The binder in this tutorial covers a surface made mostly of β-strands, together with neighbouring loops and the chain's tail, on a late embryogenesis abundant protein LEA-2 subgroup domain-containing protein from Pentapetalae.

Target sequence: MVSVTLNAAYLDLGYLLNADLTMLANFTNPNKKVHVDFSSVIIYLYYGSTLIATQYVEPFSAARLQSRFATIHMVSSQVQLPLRESQRLVKQMEGNGVILEVRGIFRARSKLGTILRYSYNLYGRCSVMLTRPPDGIMLKKKCRTKR

The starting design is a 92-residue minibinder that meets this surface with its first helix, its third helix and a long loop.

Starting sequence: GDDEDEEEDEAKYQELLDLLFELVDEKLGEEDEDDFFYPGWGEKLSKKEREAAMAEVAKVFNKKFKELGFKSKKMIKKARQALDIVKDVMVN

Computed backbone of the complex, before any changes:
């Protein structure tokens, strides 16, 4: 994540999460000799163990050493949280920041030389700490991607 | 027949390709803490280090290649070519 903004986060009835989050993601191909096409990009947003939003990114290509930016808008409407998670969210909102996890599944096709093509899934994961709305700014992030 | 051998070997070839890229990820894979992206393969390593890593990959690849027992001459050539291309791309 290049930047993340938590535009809104609140609980109806103490356990129904409404959230609005905007992120700017940078998909970078760091390889000097491999071209990659992404045919499917699905982004999931989690609070604790609960999936709270799902979003899709349009297919794109990343040439050698190129970056592709995408703006991704994640919205949760009345998502039921377990009691323990609801209580934790309240404490985080009152304290030093809300912790969210962004996960991604990417269907990639790598092109090596003129004839070798290989398709595989990539799994990305970012943990982000955000101040509560209305500021909703990212304080910390840690990401990893693996095959 | 030759058609049946090729069709049977296609599944073997895909399994072998999966192993090849799993080994490449294991030996040459890189991490980035900034964002979602295609992982780098040995871009932070010296050529000598990439050569050593690919020699290890080739060793395991060739063992599995023998174990799978390819029957089609076409598919044997394809499997050998895949390894050669990956070695060239990752080292050079």

Every structure and binding effect here is computed, and none is measured. Each trial alters the working design, the best so far, and is compared with it. Substituted residues always belong to the binder, and the residues they touch belong to the target.

Is leucine in place of both Phe36 and Ile85 predicted to bring about stronger binding? Phe36, in the loop, fills a pocket including the target's Ile43, Val102, Phe106 and Cys126. Ile85, in the third helix, rests against Leu112, Ile115 and Leu116.

Prediction: No, binding about matches the working design, which stays. Leu36 keeps part of the pocket, including Val102 and Cys126, and Leu85 keeps only Leu116. Both sites seem to tolerate another hydrophobic shape.

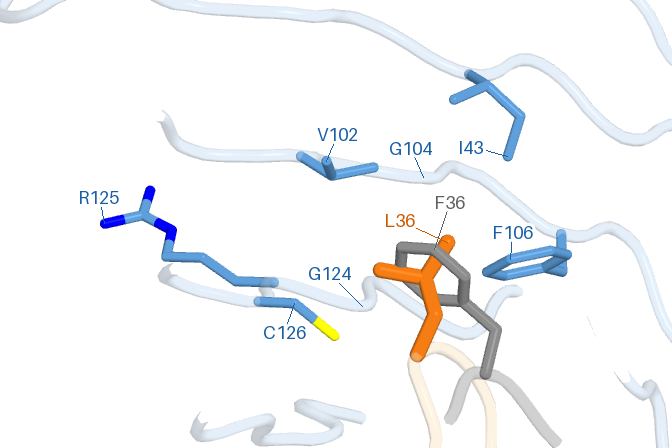
Leucine in place of Phe36 near Val102, Phe106 and Cys126, with the old side chain gray, the new one orange and target residues blue. Each close-up shows one of several predicted models, with close polar atoms joined by dashes; the text goes by what most predictions agree on, which may be fewer bonds.

Would methionine in place of Phe21, tyrosine in place of Phe36 and leucine in place of Phe37 help or hurt? Phe21, in the first helix, covers the target's Leu112, Leu116 and Tyr118. Phe36 occupies its pocket, and Phe37 touches Phe27.

Prediction: Hurt, badly. No reliable complex emerges, so blame cannot be assigned. One possibility is that tyrosine's hydroxyl suits the greasy pocket poorly.

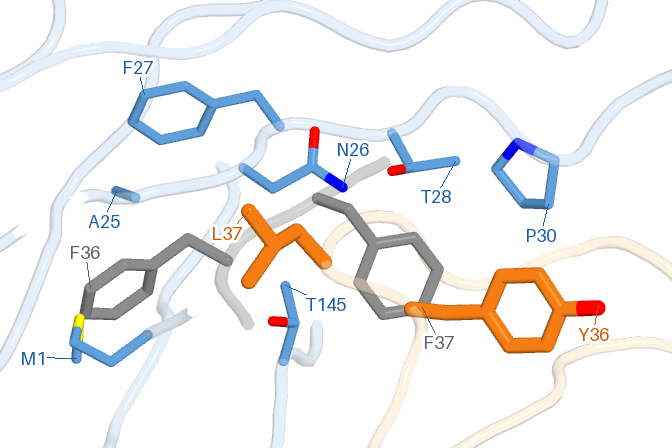
Tyr36 and Leu37 replacing phenylalanines, laid onto the earlier pose near the target's Asn26, Phe27 and Thr28.

With valine in place of Ile85, which lies against the target's Leu112, Ile115 and Leu116, how well is the binder expected to bind?

Prediction: Probably about as well as before, so isoleucine stays. Valine reaches the same three residues, suggesting that the extra carbon adds little.

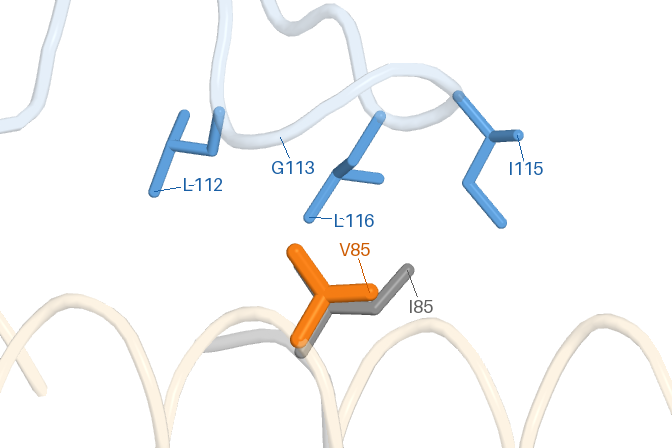
Valine in place of Ile85 beside the target's Leu112, Ile115 and Leu116.

Would serine in place of Asp35 make the binder better? This loop aspartate only grazes the target's Met1, Asn26, Cys143 and Thr145.

Prediction: Probably, yes, and Ser35 joins the working design. Its backbone hydrogen-bonds with those of Arg144 and Thr145, and the backbone of binder Phe37 also bonds to Thr145. A small, uncharged side chain likely lets the loop settle along the target's last strand.

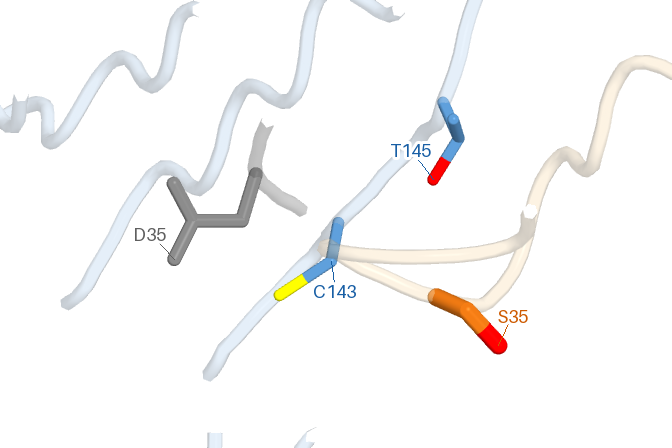
Serine in place of Asp35 near the target's Cys143 and Thr145, with the old binder laid onto the new pose.

What follows for binding from asparagine in place of Gly40 and histidine in place of Val89? Gly40, in the loop, skims the target's Pro30, Asn31 and Arg147. Val89, in the third helix, meets Lys33 and Leu112.

Prediction: Greatly reduced binding. Asn40 makes little contact and His89 adds Val34, while binder Phe21 loses Leu116. The loop may need glycine's flexibility, or the hydrophobic patch may disfavor a polar ring.

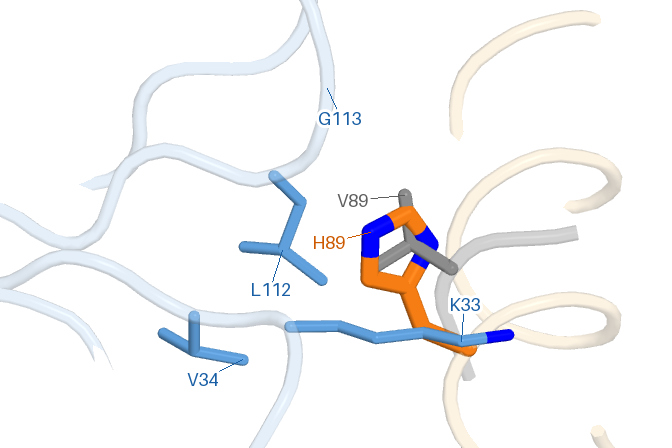
Histidine in place of Val89 near the target's Lys33, Val34 and Leu112.

Is predicted binding lower or higher with glutamine in place of Glu31? This loop glutamate lies along the target's Lys146 and Arg147 and hydrogen-bonds to the latter's backbone.

Prediction: Neither; essentially the same, and glutamate stays. Gln31 bonds to the backbone of Thr145 instead, which may compensate for the contacts it gives up.

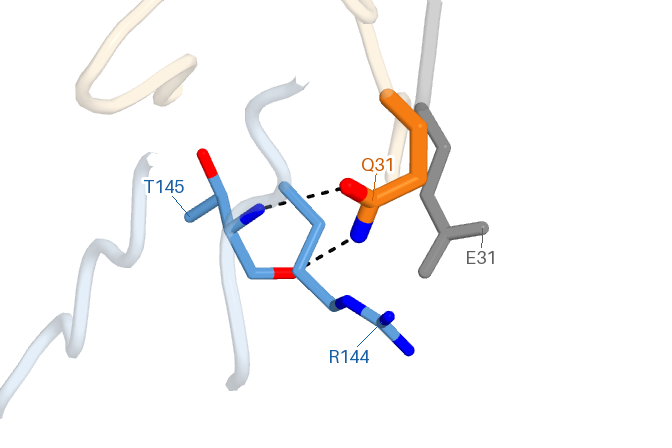
Glutamine in place of Glu31 near the target's Arg144 and Thr145, with the old binder laid onto the new pose.

Does phenylalanine in place of Pro39 strengthen the modelled binding? The loop proline touches the target's Pro30 and Phe38, and its backbone bonds to Asn31.

Prediction: No; binding matches the working design, which is kept. The ring adds contacts including Val36 and Leu122, and the backbone pairs with Thr28. However, binder Asp25 loses its salt bridge to Arg147 and Phe21 loses Leu116, so gains and losses may cancel.

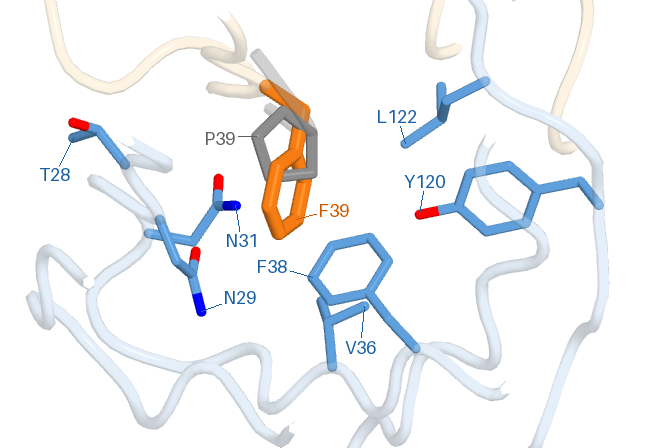
Phenylalanine in place of Pro39 among the target's Thr28, Val36, Phe38 and Leu122.

Would aspartate in place of Phe21 and arginine in place of Tyr38 help or hurt? Phe21 now covers the target's Leu112, Leu116, Arg117 and Tyr118. Tyr38, in the loop, rests on Pro30 and Thr145.

Prediction: Hurt, severely, leaving no dependable model of the complex. Burying aspartate's charge against leucines is a plausible cause, though the arginine may contribute.

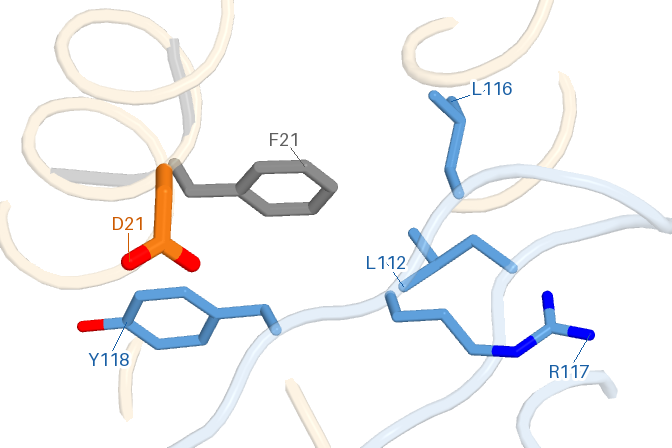
Aspartate in place of Phe21, laid onto the earlier pose by the target's Leu112, Leu116 and Tyr118.

With aspartate in place of Glu30 and alanine in place of Pro39, how well is the binder expected to bind? Glu30, in the loop, hardly reaches the target's Arg147, while Pro39 sits against Pro30 and Phe38.

Prediction: Probably better than before, and both substitutions are carried forward. Asp30 remains peripheral, and Ala39 keeps Phe38 and the backbone bond to Asn31. These contacts do not explain the gain, though removing proline might let the loop relax without adding bulk.

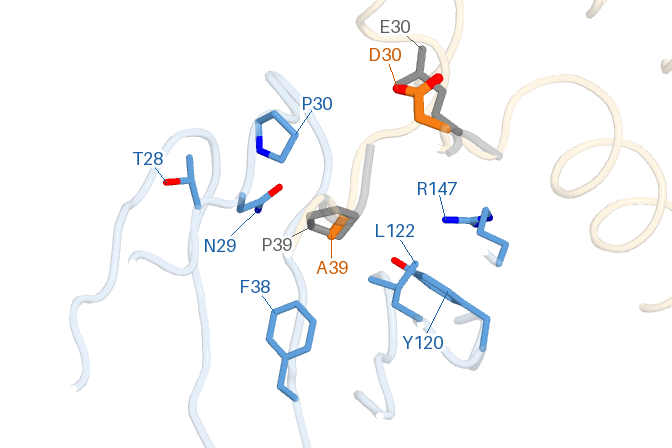
Alanine in place of Pro39 and aspartate in place of Glu30, with the target's Pro30, Phe38 and Arg147.

Would serine in place of Asp32, methionine in place of Phe37 and serine in place of Asn92 make the binder better? Asp32 pairs its backbone with the target's Thr145. Phe37 touches Phe27, Phe38 and Phe106, and Asn92, the binder's last residue, brushes Lys33.

Prediction: Probably, yes, and all three enter the working design. Ser32 keeps the pairing, and Ser92 hydrogen-bonds to Lys33. Met37 adds Thr28 and Leu122 to the old contacts, and both it and binder Ala39 pair backbones with Thr28. Flexible methionine may seat the loop more snugly, but the credit cannot be divided.

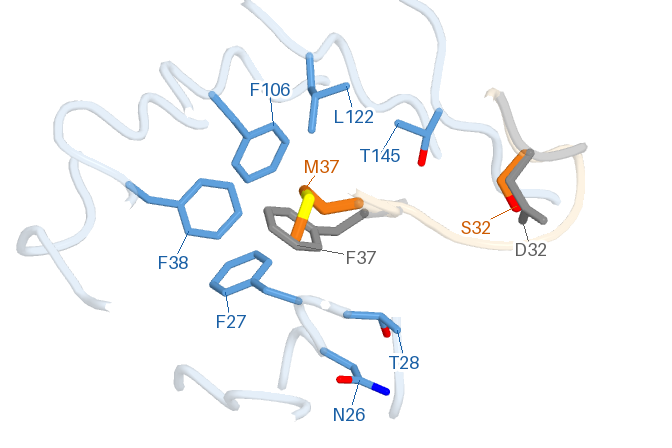
Methionine in place of Phe37 and serine in place of Asp32, with the target's Phe27, Thr28, Phe106 and Thr145.

What is the binding consequence of leucine in place of Ala39, whose backbone bonds to the target's Thr28 and Asn31?

Prediction: Reduced binding, so alanine stays. Leu39 keeps those bonds and reaches Val36, Phe38 and Leu122, but binder Asp25 loses its hydrogen bond to Tyr118. As with phenylalanine, bulk here seems to buy local contacts by disturbing others.

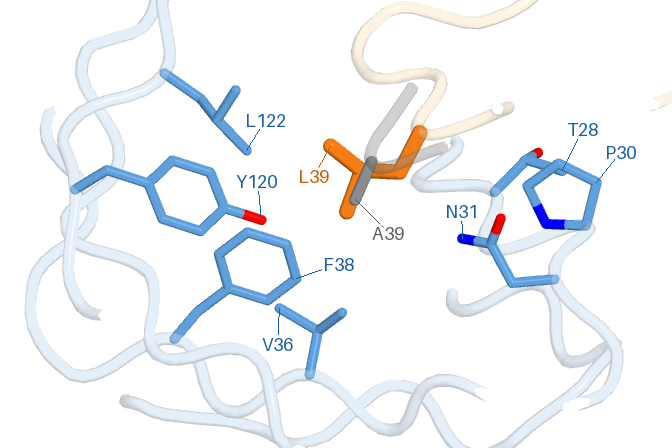
Leucine in place of Ala39 near the target's Val36, Phe38 and Leu122.

Is computed binding lower or higher with lysine in place of Glu31 and asparagine in place of Gln81? Glu31 holds the target's Lys146 and Arg147, while Gln81, in the third helix, just grazes Ile115.

Prediction: Much lower. Lys31 leaves both basic residues and only brushes Thr145, and Asn81 stays marginal. Repulsion between the lysine and the target's positive tail is a likely cause, though this pair alone cannot establish it.

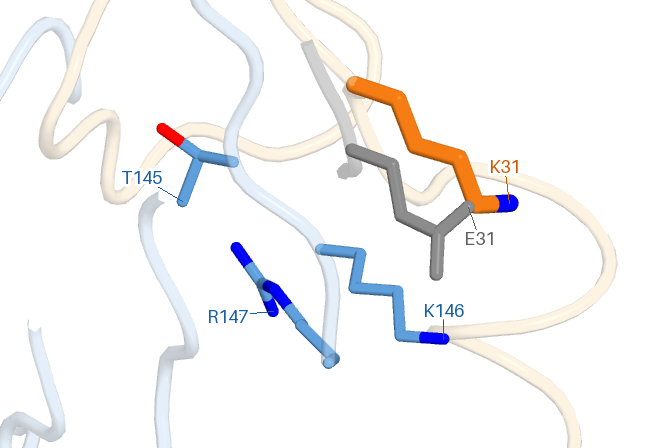
Lysine in place of Glu31 near the target's Thr145, Lys146 and Arg147.

Are tryptophan in place of Ser35 and threonine in place of Trp41 predicted to bring about stronger binding? Ser35 pairs with the target's Arg144 and Thr145. Trp41, in the loop, nestles among Val34, Ser110, Tyr118, Tyr120 and Arg147 and hydrogen-bonds to Ser110.

Prediction: No, binding weakens sharply. Trp35 trades the strand pairing for contact with Asn26, and Thr41 retains only a backbone bond to Asn31. Crowding the strand and emptying the tryptophan's niche could each be costly.

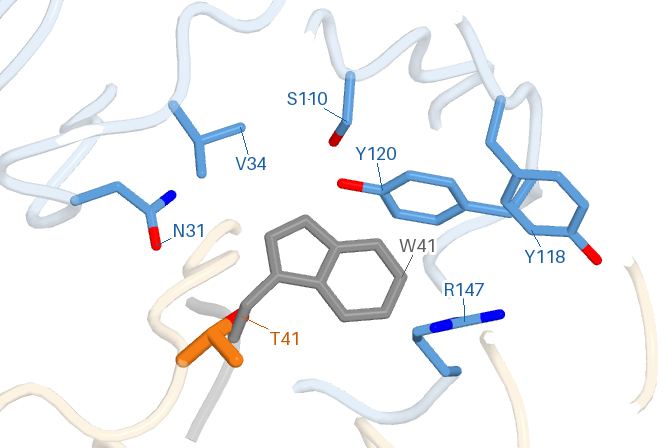
Threonine in place of Trp41 near the target's Val34, Ser110, Tyr118 and Tyr120.

Would phenylalanine in place of Met37 and aspartate in place of Gly40 help or hurt? Met37 lies among the target's Phe27, Phe38, Phe106 and Leu122 and pairs with Thr28. Gly40 makes only glancing contact.

Prediction: Hurt, considerably. Phe37 gains Phe60 but loses Leu122 and Thr28, while Asp40 adds nothing. The rigid ring may fit less well, or the loop may need its glycine, whose earlier replacement also accompanied a large predicted drop.

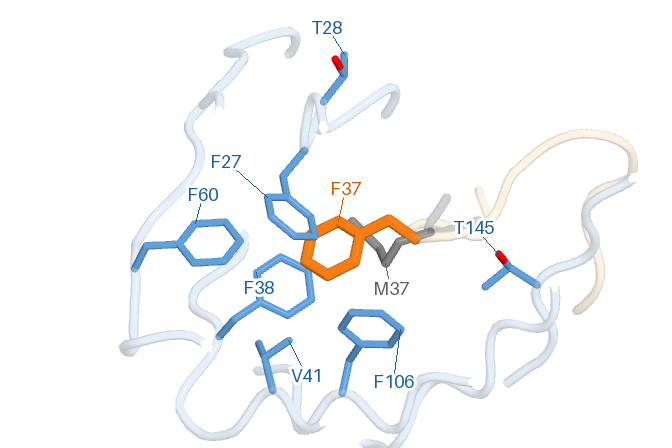
Phenylalanine in place of Met37 among the target's Phe27, Phe38, Phe60 and Phe106.

With phenylalanine in place of Glu31, the partner of the target's Lys146 and Arg147, how well is the binder expected to bind?

Prediction: Probably far less well than before. The ring leans on Thr145 and Lys146 but loses Arg147, and binder Trp41 loses its bond to Asn31. Since glutamine was tolerated, the site seems to want a side chain that can accept a hydrogen bond, charged or not.

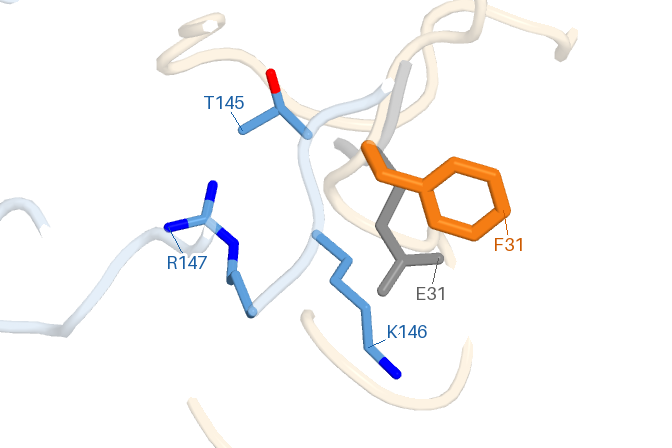
Phenylalanine in place of Glu31 beside the target's Thr145, Lys146 and Arg147.

Would tryptophan in place of Glu31, aspartate in place of Ser32 and methionine in place of Glu43 make the binder better? Glu31 and Ser32 bond to the target's backbone at Arg147 and Thr145 respectively. Glu43, in the loop, touches Pro30 and Asn31.

Prediction: Probably not; it looks worse. Trp31 lies against Arg144 and Thr145, Met43 keeps only Pro30, and both Asp32 and binder Ser35 lose their backbone pairing. The loop appears to slip along the target's strand, with no single substitution clearly responsible.

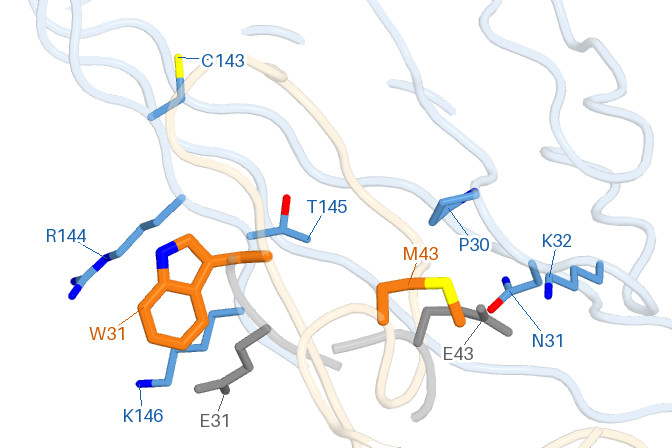
Tryptophan in place of Glu31 and methionine in place of Glu43, with the target's Pro30, Arg144 and Thr145.

What happens to binding with lysine in place of Glu31 and tryptophan in place of Met90? Glu31 adjoins the target's Lys146 and Arg147, and Met90, in the third helix, scarcely meets Leu112.

Prediction: Greatly reduced binding. Trp90 presses against Leu112, but Lys31 again abandons the basic residues, and binder Trp41 loses its bond to Ser110. The repeat makes lysine the likelier cause.

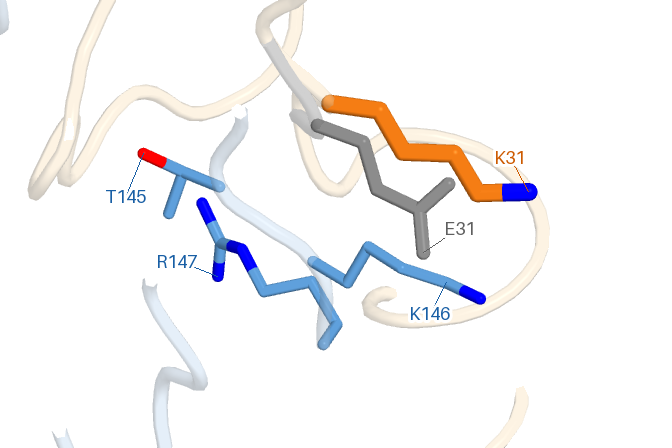
Lysine in place of Glu31 by the target's Thr145, Lys146 and Arg147.

Is predicted binding lower or higher with tryptophan in place of Asp25, histidine in place of Phe36 and leucine in place of Glu43? Asp25, in the first helix, hydrogen-bonds to the target's Tyr118 and forms a salt bridge with Arg147. Phe36 fills its pocket, and Glu43 meets Pro30 and Asn31.

Prediction: Much lower. Trp25 keeps the hydrogen bond but forfeits the salt bridge, and Leu43 keeps only Pro30. His36 leaves the pocket for Met1 and Asn26. Vacating that hydrophobic site is plausibly costly, although the three effects are entangled.

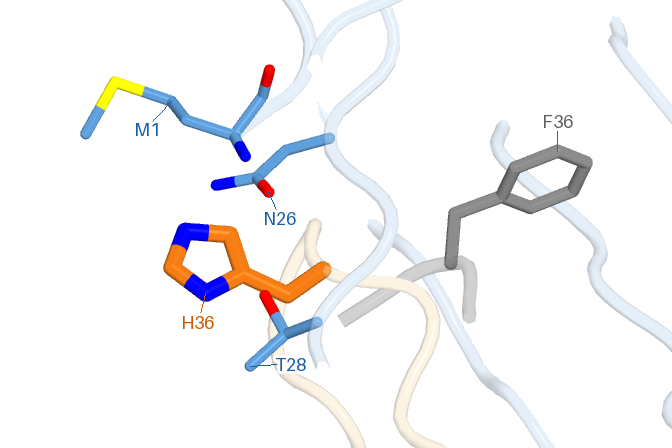
Histidine in place of Phe36 near the target's Met1, Asn26 and Thr28, with the old binder laid onto the new pose.

Does asparagine in place of Gln81, on its own, strengthen the modelled binding? The glutamine makes only slight contact with the target's Ile115.

Prediction: No; binding matches the working design, which stays. Asn81 is equally peripheral, which points to Lys31 as the source of the predicted loss when the two were combined.

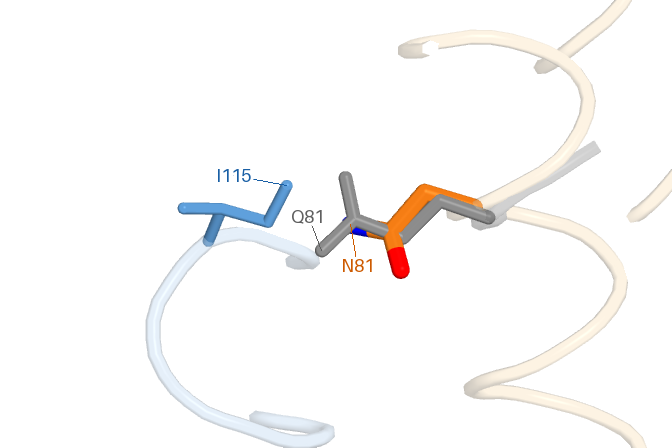
Asparagine in place of Gln81 near the target's Ile115.

The best design overall is the working design from the tenth trial, carrying Asp30, Ser32, Ser35, Met37, Ala39 and Ser92. Its interface is modelled with confidence, and it is predicted to bind far better than the start.

Final sequence: GDDEDEEEDEAKYQELLDLLFELVDEKLGDESEDSFMYAGWGEKLSKKEREAAMAEVAKVFNKKFKELGFKSKKMIKKARQALDIVKDVMVS

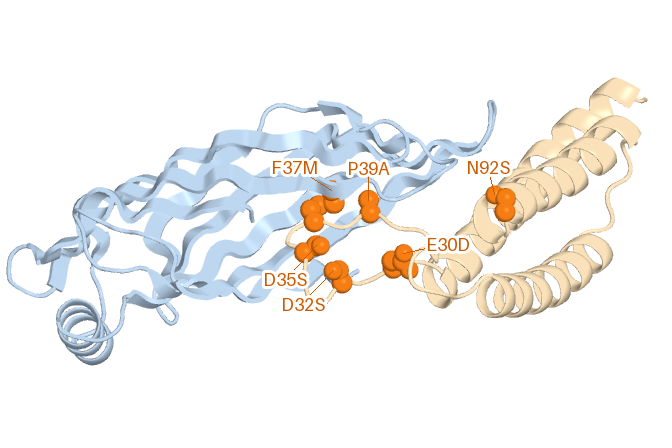
The whole final complex, with the target pale blue, the binder pale orange and side chains that differ from the start as orange spheres.

The predictions favor a binder whose loop pairs backbones with the target's strands at Cys143 to Thr145 and at Thr28. In that loop they favor small serine at binder position 35, a hydrophobic side chain such as phenylalanine or leucine at 36, and glutamate or glutamine at 31, beside the target's basic tail. Methionine at 37, alanine at 39, glycine at 40 and tryptophan at 41 are also preferred, although that evidence comes mostly from combined substitutions.

On the helices, the models favor keeping Phe21 and an aliphatic residue at 85 against the target's patch around Leu112 and Leu116, with Asp25 facing Tyr118 and Arg147. They disfavor lysine or aromatic rings at 31 and leucine in place of Ala39. Less certainly, they warn against bulk at 35, charge at 21 and polar rings at 36.